Client: Which surface of the target does this antibody Fv cover? The target is the ribonuclease VapC from Actinomycetota.

Target sequence: MTTAAQTRPVLVDTNVASYMLVRSGEQRALWSEHLLGRVLVIAVQTRVELLALPLTNNWGERKANRLVETLEGLPVVPVDVEVQQRYVALSAWGRRTGHAIGQPAQVADRWIAATALAHDLELATQDGHFDGIPDLKRLPAV

Starting Fv: VH: EVKLEESGGGLVQPGGSMKLSCAASGFPFSSFLMDWVRQSPEKGLEWVAEIKFKSLNYATNYAESVKGRFTISRDDSRSVVYLQMNNLKPEDTGIYYCTGMRFAYWGQGTTLTVSS VL: DIVLTQSPASLAVSLGQRATISCRASESLEYDGENELNWFQQKAGQPPKFLIYAASQLFSGVPARFSGSGSGTDFSLIIHPVEEDDTAVYFCQQALTTPLTFGGGTKLEIK

Computed backbone of the complex, before any changes:
Amino acid sequence: MTTAAQTRPVLVDTNVASYMLVRSGEQRALWSEHLLGRVLVIAVQTRVELLALPLTNNWGERKANRLVETLEGLPVVPVDVEVQQRYVALSAWGRRTGHAIGQPAQVADRWIAATALAHDLELATQDGHFDGIPDLKRLPAV
Amino acid sequence: EVKLEESGGGLVQPGGSMKLSCAASGFPFSSFLMDWVRQSPEKGLEWVAEIKFKSLNYATNYAESVKGRFTISRDDSRSVVYLQMNNLKPEDTGIYYCTGMRFAYWGQGTTLTVSS
Amino acid sequence: DIVLTQSPASLAVSLGQRATISCRASESLEYDGENELNWFQQKAGQPPKFLIYAASQLFSGVPARFSGSGSGTDFSLIIHPVEEDDTAVYFCQQALTTPLTFGGGTKLEIK
């Protein structure tokens, strides 16, 4: 709490968010310690992916409702014009340079990276697909 | 600083084999596809092969003139890309360049000469 | 395969003047509102150096006296003003589809 005003938020990708909010075990403990004292935010893409989990995995009502309640307390970075512009630029750059982020299958990660770039946020991820993107700030992996 | 350093070129007889290596550093090698390009006086600059990355199962593409004879591969843990060249022909003679970030960076090249 | 035809094969230009190098593609290089045409410079004994992407966009560190123009099938590299250091062979290259192909090159000499 005391560091929120002095520390920029960290954008967590879908996998990291899943470890902290949905799963249990070693990964949850590692990420919780790694992100201790940081304000966490997610992209719209991550919110949608997490909200889809109860439906695609046929969760029971209690488990599904608990996730929704948890997500209601988690700030979401909106898809504004700057996020859209960064997404378009990433798509073009990735295609031109042969970077993985430019592949058609990487739509989700491209939105997450665009969100981080548009708002100058550090990205917490274990995914190497984000390596080498200009100006993208990465938290060290666990 | 991006560095690409080819090795393995030399003189070989027609029908022979050669393996080129390219050591890469200074960029996130495993996130980018890699290419080989060759250059000769007769044909100029000629794209030879590309190899993608892990998420696309290291998919490859080849120029028709080398398909079936050349094999591009990579080792992400060592940041090296390879070109195995079999059944070499005189028309394969040239300078072979390793390139990164789709031709943004080039190595110094290694010369292959296929001659009797 | 997409064939790129450059002209002239060589030219000599006085210091400080304009050099114009043409590249014609056998089919349109337009993709999603962009033209997939690059330009490279190669000095003697060196590998090619990236100059321009997407027909007109300067690569990082390239002097503003280099510019590119054109669309569809017809493209130009313009060097103005020409400097002594510009003696090289210049290549266009299409990035639309594999096999990726290069033009035959244009040799620029400074008088």

Consultant: It covers a helix end and the following loop, from W93 to Q103, plus a patch around G128 and D131. Binder residues are marked heavy or light and numbered sequentially along each chain; unmarked residues belong to the target. All structures and binding effects here are computed, not measured.

Client: Heavy S31 touches H99, A100 and G128, and heavy F53 lies against H99, A100 and Q103. Heavy S55 grazes Q106 and H129, while light T98 makes no lasting contact. Does heavy S31D + heavy F53Y + heavy S55G + light T98N still hold the target as well as the starting baseline?

Consultant: No, it is predicted to hold far less well, with no reliable bound arrangement. An aspartate near D131 might be repelled, but no single mutation can be blamed.

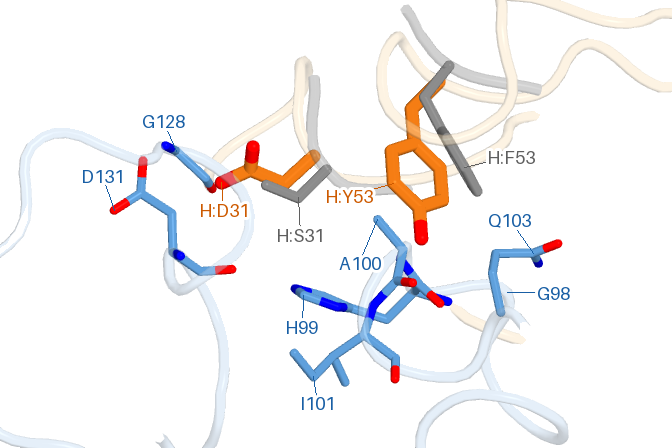
Heavy F53Y + heavy S31D overlaid on the earlier pose near H99, A100, Q103 and D131, with old side chains gray, new ones orange and target residues blue. Here and below, any dashes link polar atoms that lie close in one sampled model; a bond that most other predictions lack is treated as absent in the text.

Client: Heavy F32 rests against W93, T97 and H99, heavy M101 brushes T97, and light Y53 meets R96. In which direction does heavy S31K + heavy F32H + heavy M101T + light Y53L push binding?

Consultant: Sharply downward in the prediction, leaving no dependable pose. Altering two aromatic contacts together may cost too much packing.

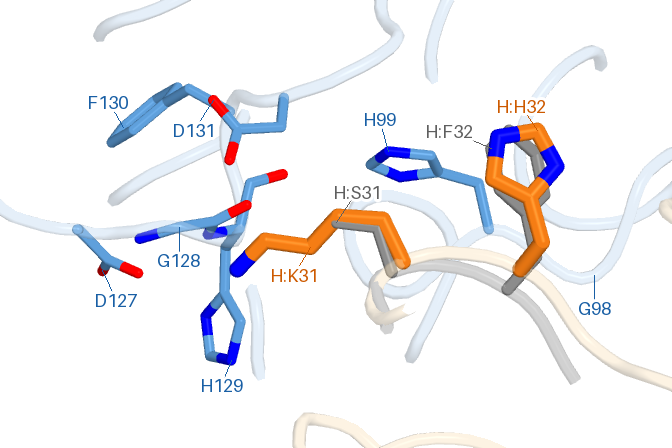
Heavy S31K + heavy F32H overlaid on the earlier pose near H99, G128 and D131.

Client: Light Y31 leans on R95. Could replacing it alongside those heavy-chain contacts, in heavy S31Y + heavy F53Y + heavy M101N + light Y31R, weaken the interaction?

Consultant: Yes, a large weakening is expected, and the binder's placement becomes uncertain. An arginine facing R95 is one plausible cause among several.

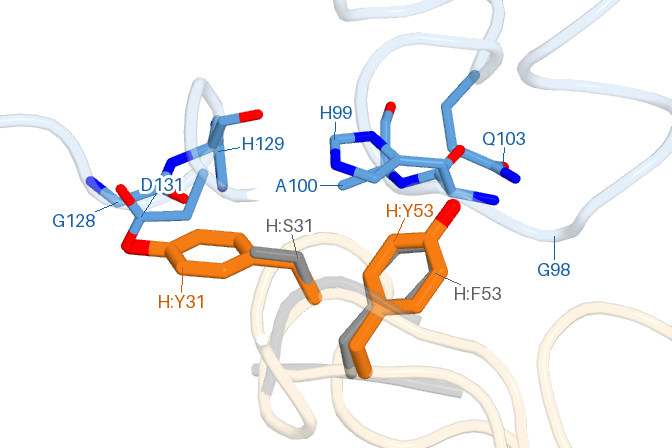
Heavy S31Y + heavy F53Y overlaid on the earlier pose near H99, A100 and Q103.

Client: Heavy L56, in CDR-H2, sits against Q103. Is heavy L56A harmful or helpful?

Consultant: Helpful, by the prediction, and it becomes the baseline. Alanine only skims Q103, while light L96 gains a backbone hydrogen bond to R95. Trimming the leucine may let the Fv settle differently.

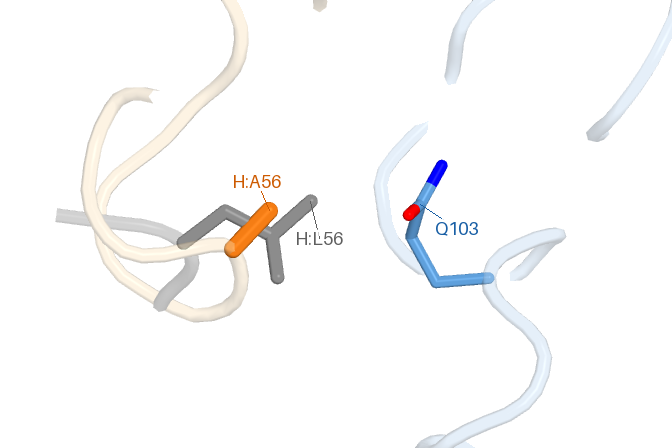
Heavy L56A beside Q103.

Client: Heavy P28 contacts D131 and G132. Light E36 forms a salt bridge with R95, light L96 has that backbone bond, and light T97 has no stable contact. Is heavy P28A + light E36Y + light L96V + light T97K a better binder than the baseline?

Consultant: Yes, it is predicted to be better, and all four mutations carry forward. Heavy A28 keeps the D131 contact, and heavy S31 gains a hydrogen bond to the D131 backbone. Light Y36 both hydrogen-bonds to R95 and lies against it, light V96 just grazes R95, and light K97 stays free. Tyrosine may suit arginine's broad, flat end, and losing proline may relax CDR-H1, but their contributions cannot be separated.

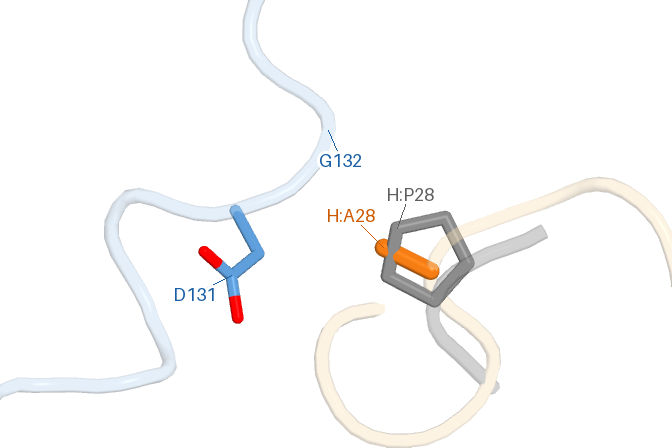
Heavy P28A beside D131 and G132.

Client: Light Q57, in CDR-L2, makes no consistent target contact. Does light Q57E still hold on as well?

Consultant: Yes, about as well, as modelled. Glutamate finds no partner either, which probably explains it. The baseline stays.

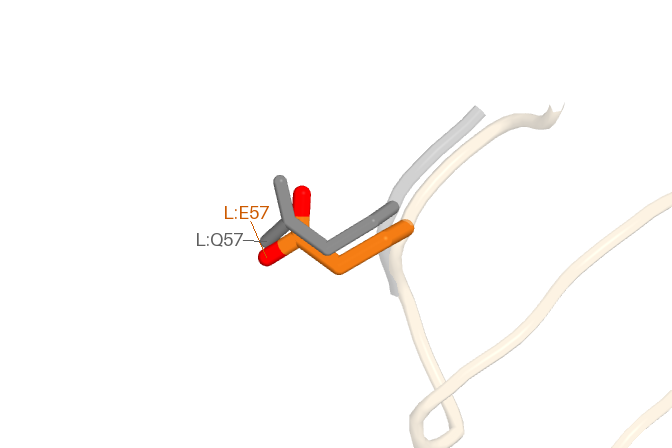
Light Q57E, with no target residue close enough to show.

Client: Heavy S31 and heavy F53 engage the H99 loop, heavy A56 skims Q103, and light Y36 holds R95. Which way does heavy S31G + heavy F53K + heavy A56Y + light Y36F push binding?

Consultant: Far downward, computationally, with no trustworthy pose. Losing two hydrogen-bonding hydroxyls and the heavy F53 ring could all contribute.

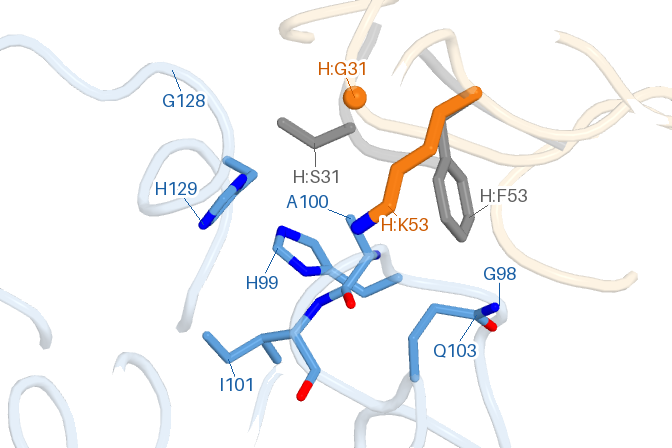
Heavy S31G + heavy F53K overlaid on the earlier pose near H99, A100, Q103 and G128.

Client: Light L29, in CDR-L1, has no regular partner on the target. Could light L29V weaken the interaction?

Consultant: Unlikely; predicted binding stays similar, presumably because valine also remains off the interface. It is not adopted.

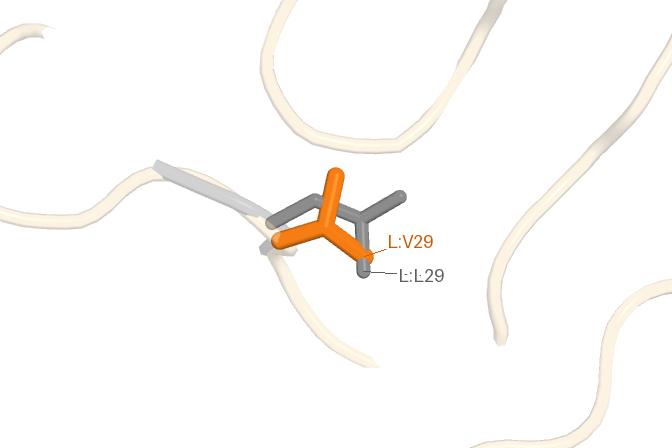
Light L29V, with no target residue in range.

Client: Heavy M101 brushes W93 and T97, light V96 grazes R95, and light D32 and light A95 lack lasting contacts. Is heavy M101I + light D32E + light A95G + light V96L harmful or helpful?

Consultant: Neither, the prediction suggests, so the baseline stands. Heavy I101 settles against T97, while the three light-chain residues make no stable contact. These changes seem too peripheral to matter much.

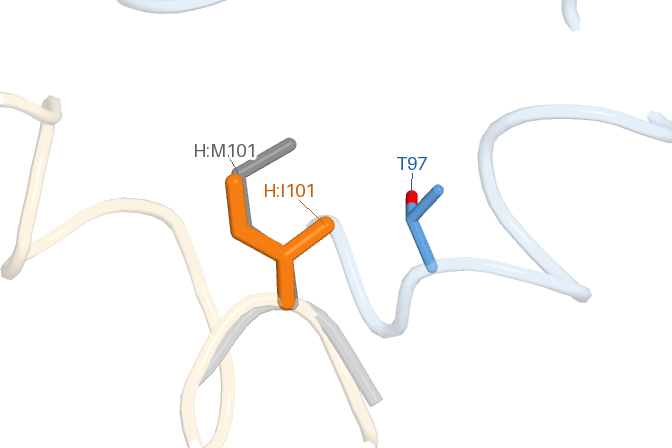
Heavy M101I beside T97.

Client: Light T98, in CDR-L3, still sits off the interface. Is light T98V a better binder than the baseline?

Consultant: No, they are predicted to be on par, and threonine stays. Valine does not engage the target either, so exchanging a hydroxyl for a methyl probably matters little.

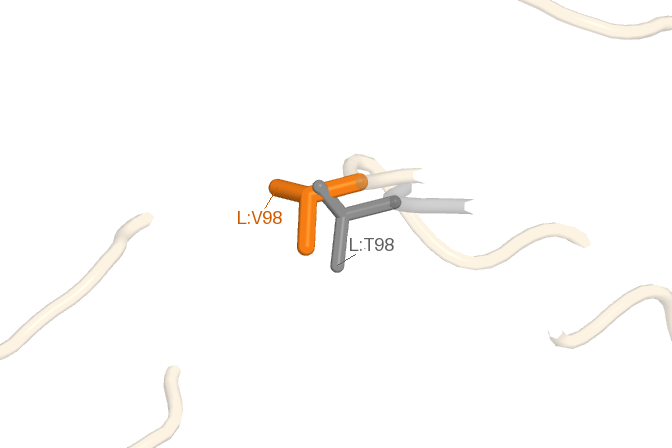
Light T98V, with no target residue near enough to draw.

Client: Heavy A28 touches D131, heavy F32 and heavy F53 both meet H99, and light Y53 meets R96. Does heavy A28Y + heavy F32T + heavy F53H + light Y53T hold on as well as before?

Consultant: No, its computed hold is much poorer, and no convincing pose emerges. Replacing three aromatic residues with smaller, polar ones plausibly strips away packing surface.

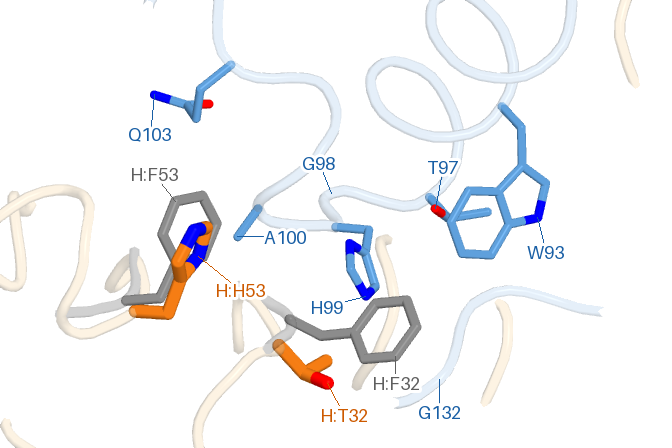
Heavy F53H + heavy F32T overlaid on the earlier pose near W93, T97, H99 and Q103.

Client: Heavy F32 spans W93, T97 and H99. In which direction does heavy F32Q alone push binding?

Consultant: Steeply downward, as predicted. Glutamine retains only H99, and closer contact between heavy M101 and T97 does not compensate. A flexible amide probably cannot fill this site as a flat, hydrophobic ring does.

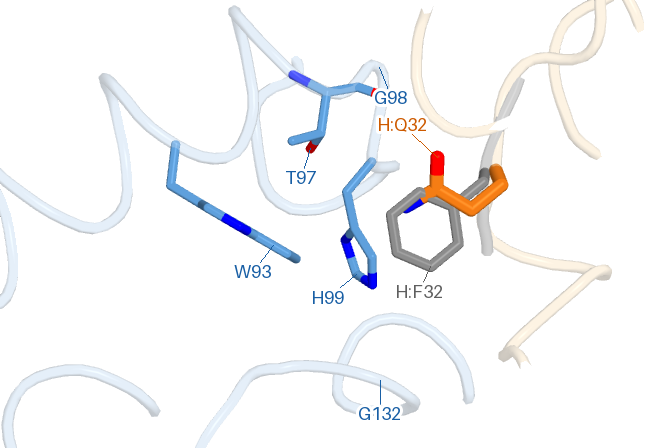
Heavy F32Q beside W93, T97 and H99.

Client: Heavy S31 touches H99, pairs backbone to backbone with A100, and hydrogen-bonds to the G128 and D131 backbones. Could heavy S31R weaken the interaction?

Consultant: Unlikely; it is expected to stay similar, and serine is retained. Arginine keeps the H99 contact and A100 bond. It loses the other two bonds, but lies along H129 and D131 and bonds to the H129 backbone. The trade appears even, so bulk alone here is a poor explanation for the earlier losses.

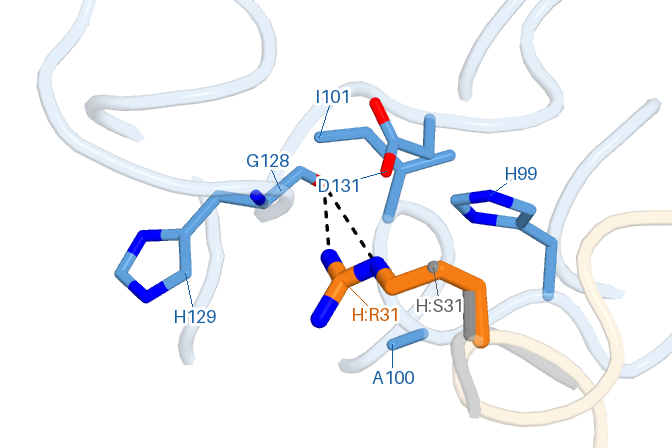
Heavy S31R beside H99, A100, H129 and D131.

Client: Heavy F53 covers H99, A100 and Q103. Is heavy F53R harmful or helpful?

Consultant: Very harmful, according to the prediction: this mutation alone leaves no reliable pose. That stretch of loop likely prefers a nonpolar ring to a charged chain, which is costly to remove from water.

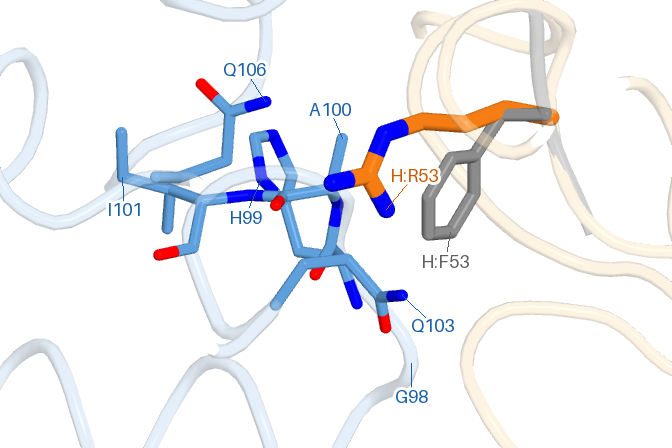
Heavy F53R overlaid on the earlier pose near H99, A100 and Q103.

Client: Heavy L33 and heavy R102 pack against G98 and T97 respectively, each with a backbone-to-backbone hydrogen bond. Does heavy A28N + heavy L33E + heavy F53S + heavy R102P bind better than the baseline?

Consultant: No, it is modelled as a far poorer binder, with no clear placement. Proline cannot donate a backbone hydrogen bond and may distort CDR-H3, though losing heavy F53 could be enough.

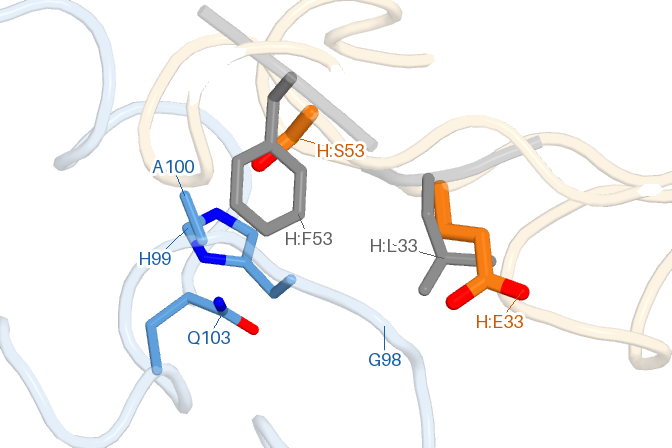
Heavy F53S + heavy L33E overlaid on the earlier pose near G98, H99 and Q103.

Client: Heavy S31 has its hydrogen bonds, heavy K52 grazes Q103, heavy S55 skims A100, Q106 and H129, and light A95 is unengaged. Does heavy S31E + heavy K52R + heavy S55P + light A95L still hold on as well?

Consultant: No, predicted binding falls greatly, and the contacts are too uncertain to explain why. Glutamate near D131 and proline in CDR-H2 are both suspects.

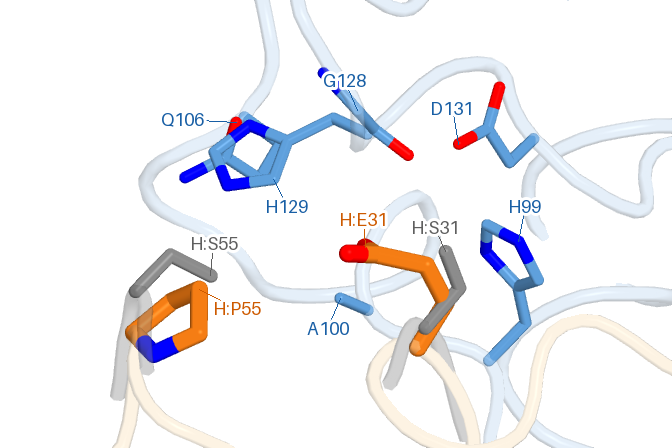
Heavy S31E + heavy S55P near H99, Q106, H129 and D131.

Client: Heavy A28 meets D131, heavy S31 and heavy F32 share H99, and light V96 grazes R95. Which way does heavy A28S + heavy S31T + heavy F32Y + light V96L push binding?

Consultant: Downward, in the prediction. Heavy S28 and heavy Y32 keep their predecessors' partners, while light L96 has none. Heavy T31 keeps the A100 bond and adds one to H99, but loses those to G128 and D131. That loss, or the tyrosine's extra hydroxyl, may be responsible.

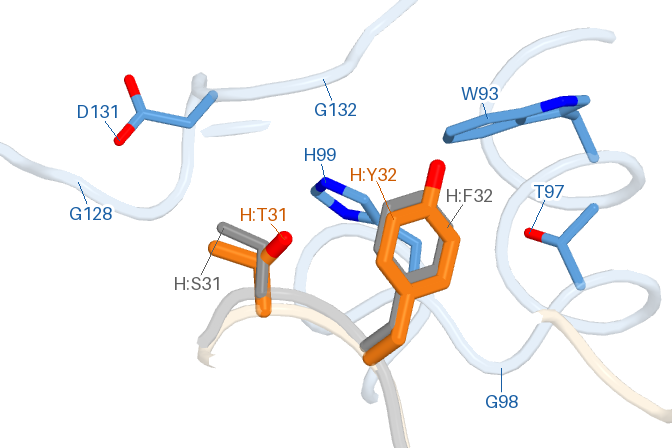
Heavy S31T + heavy F32Y beside W93, H99, G128 and D131.

Client: Which design comes out best overall?

Consultant: The baseline carrying heavy P28A + heavy L56A + light E36Y + light L96V + light T97K. It is predicted to bind far better than the start, with moderate confidence in its interface.

Final sequence: VH: EVKLEESGGGLVQPGGSMKLSCAASGFAFSSFLMDWVRQSPEKGLEWVAEIKFKSANYATNYAESVKGRFTISRDDSRSVVYLQMNNLKPEDTGIYYCTGMRFAYWGQGTTLTVSS VL: DIVLTQSPASLAVSLGQRATISCRASESLEYDGENYLNWFQQKAGQPPKFLIYAASQLFSGVPARFSGSGSGTDFSLIIHPVEEDDTAVYFCQQAVKTPLTFGGGTKLEIK

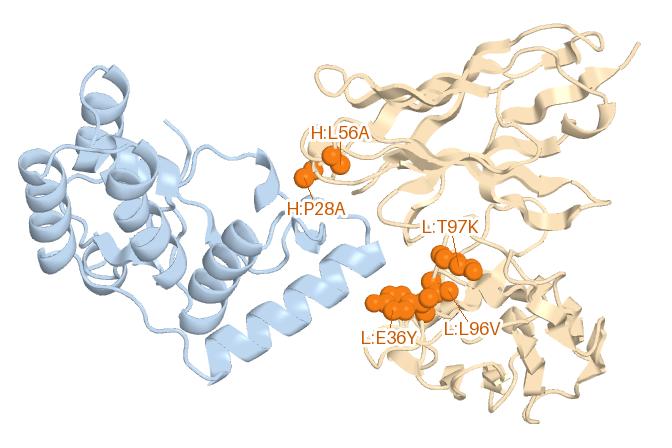
The final complex, with the target pale blue, the binder pale orange and side chains that differ from the start as orange spheres.

Client: What does this target want from a binder?

Consultant: The predictions favor two phenylalanines around H99: heavy F32, reaching W93 and T97, and heavy F53, reaching A100 and Q103. Every variant replacing either fares worse, although only heavy F32Q and heavy F53R isolate the effect. Heavy S31, heavy L33 and heavy R102 supply backbone bonds to A100, G98 and T97, and arginine serves about as well as serine at heavy position 31.

The favored design also sets light Y31 and light Y36 against R95, and light Y53 against R96, though none of these tyrosines is varied alone. Alanine is preferred to leucine at heavy position 56, while heavy A28 is supported only as part of a combination. Mutations away from the interface offer little. Above all, the predictions favor keeping polar or charged replacements away from the two central phenylalanines.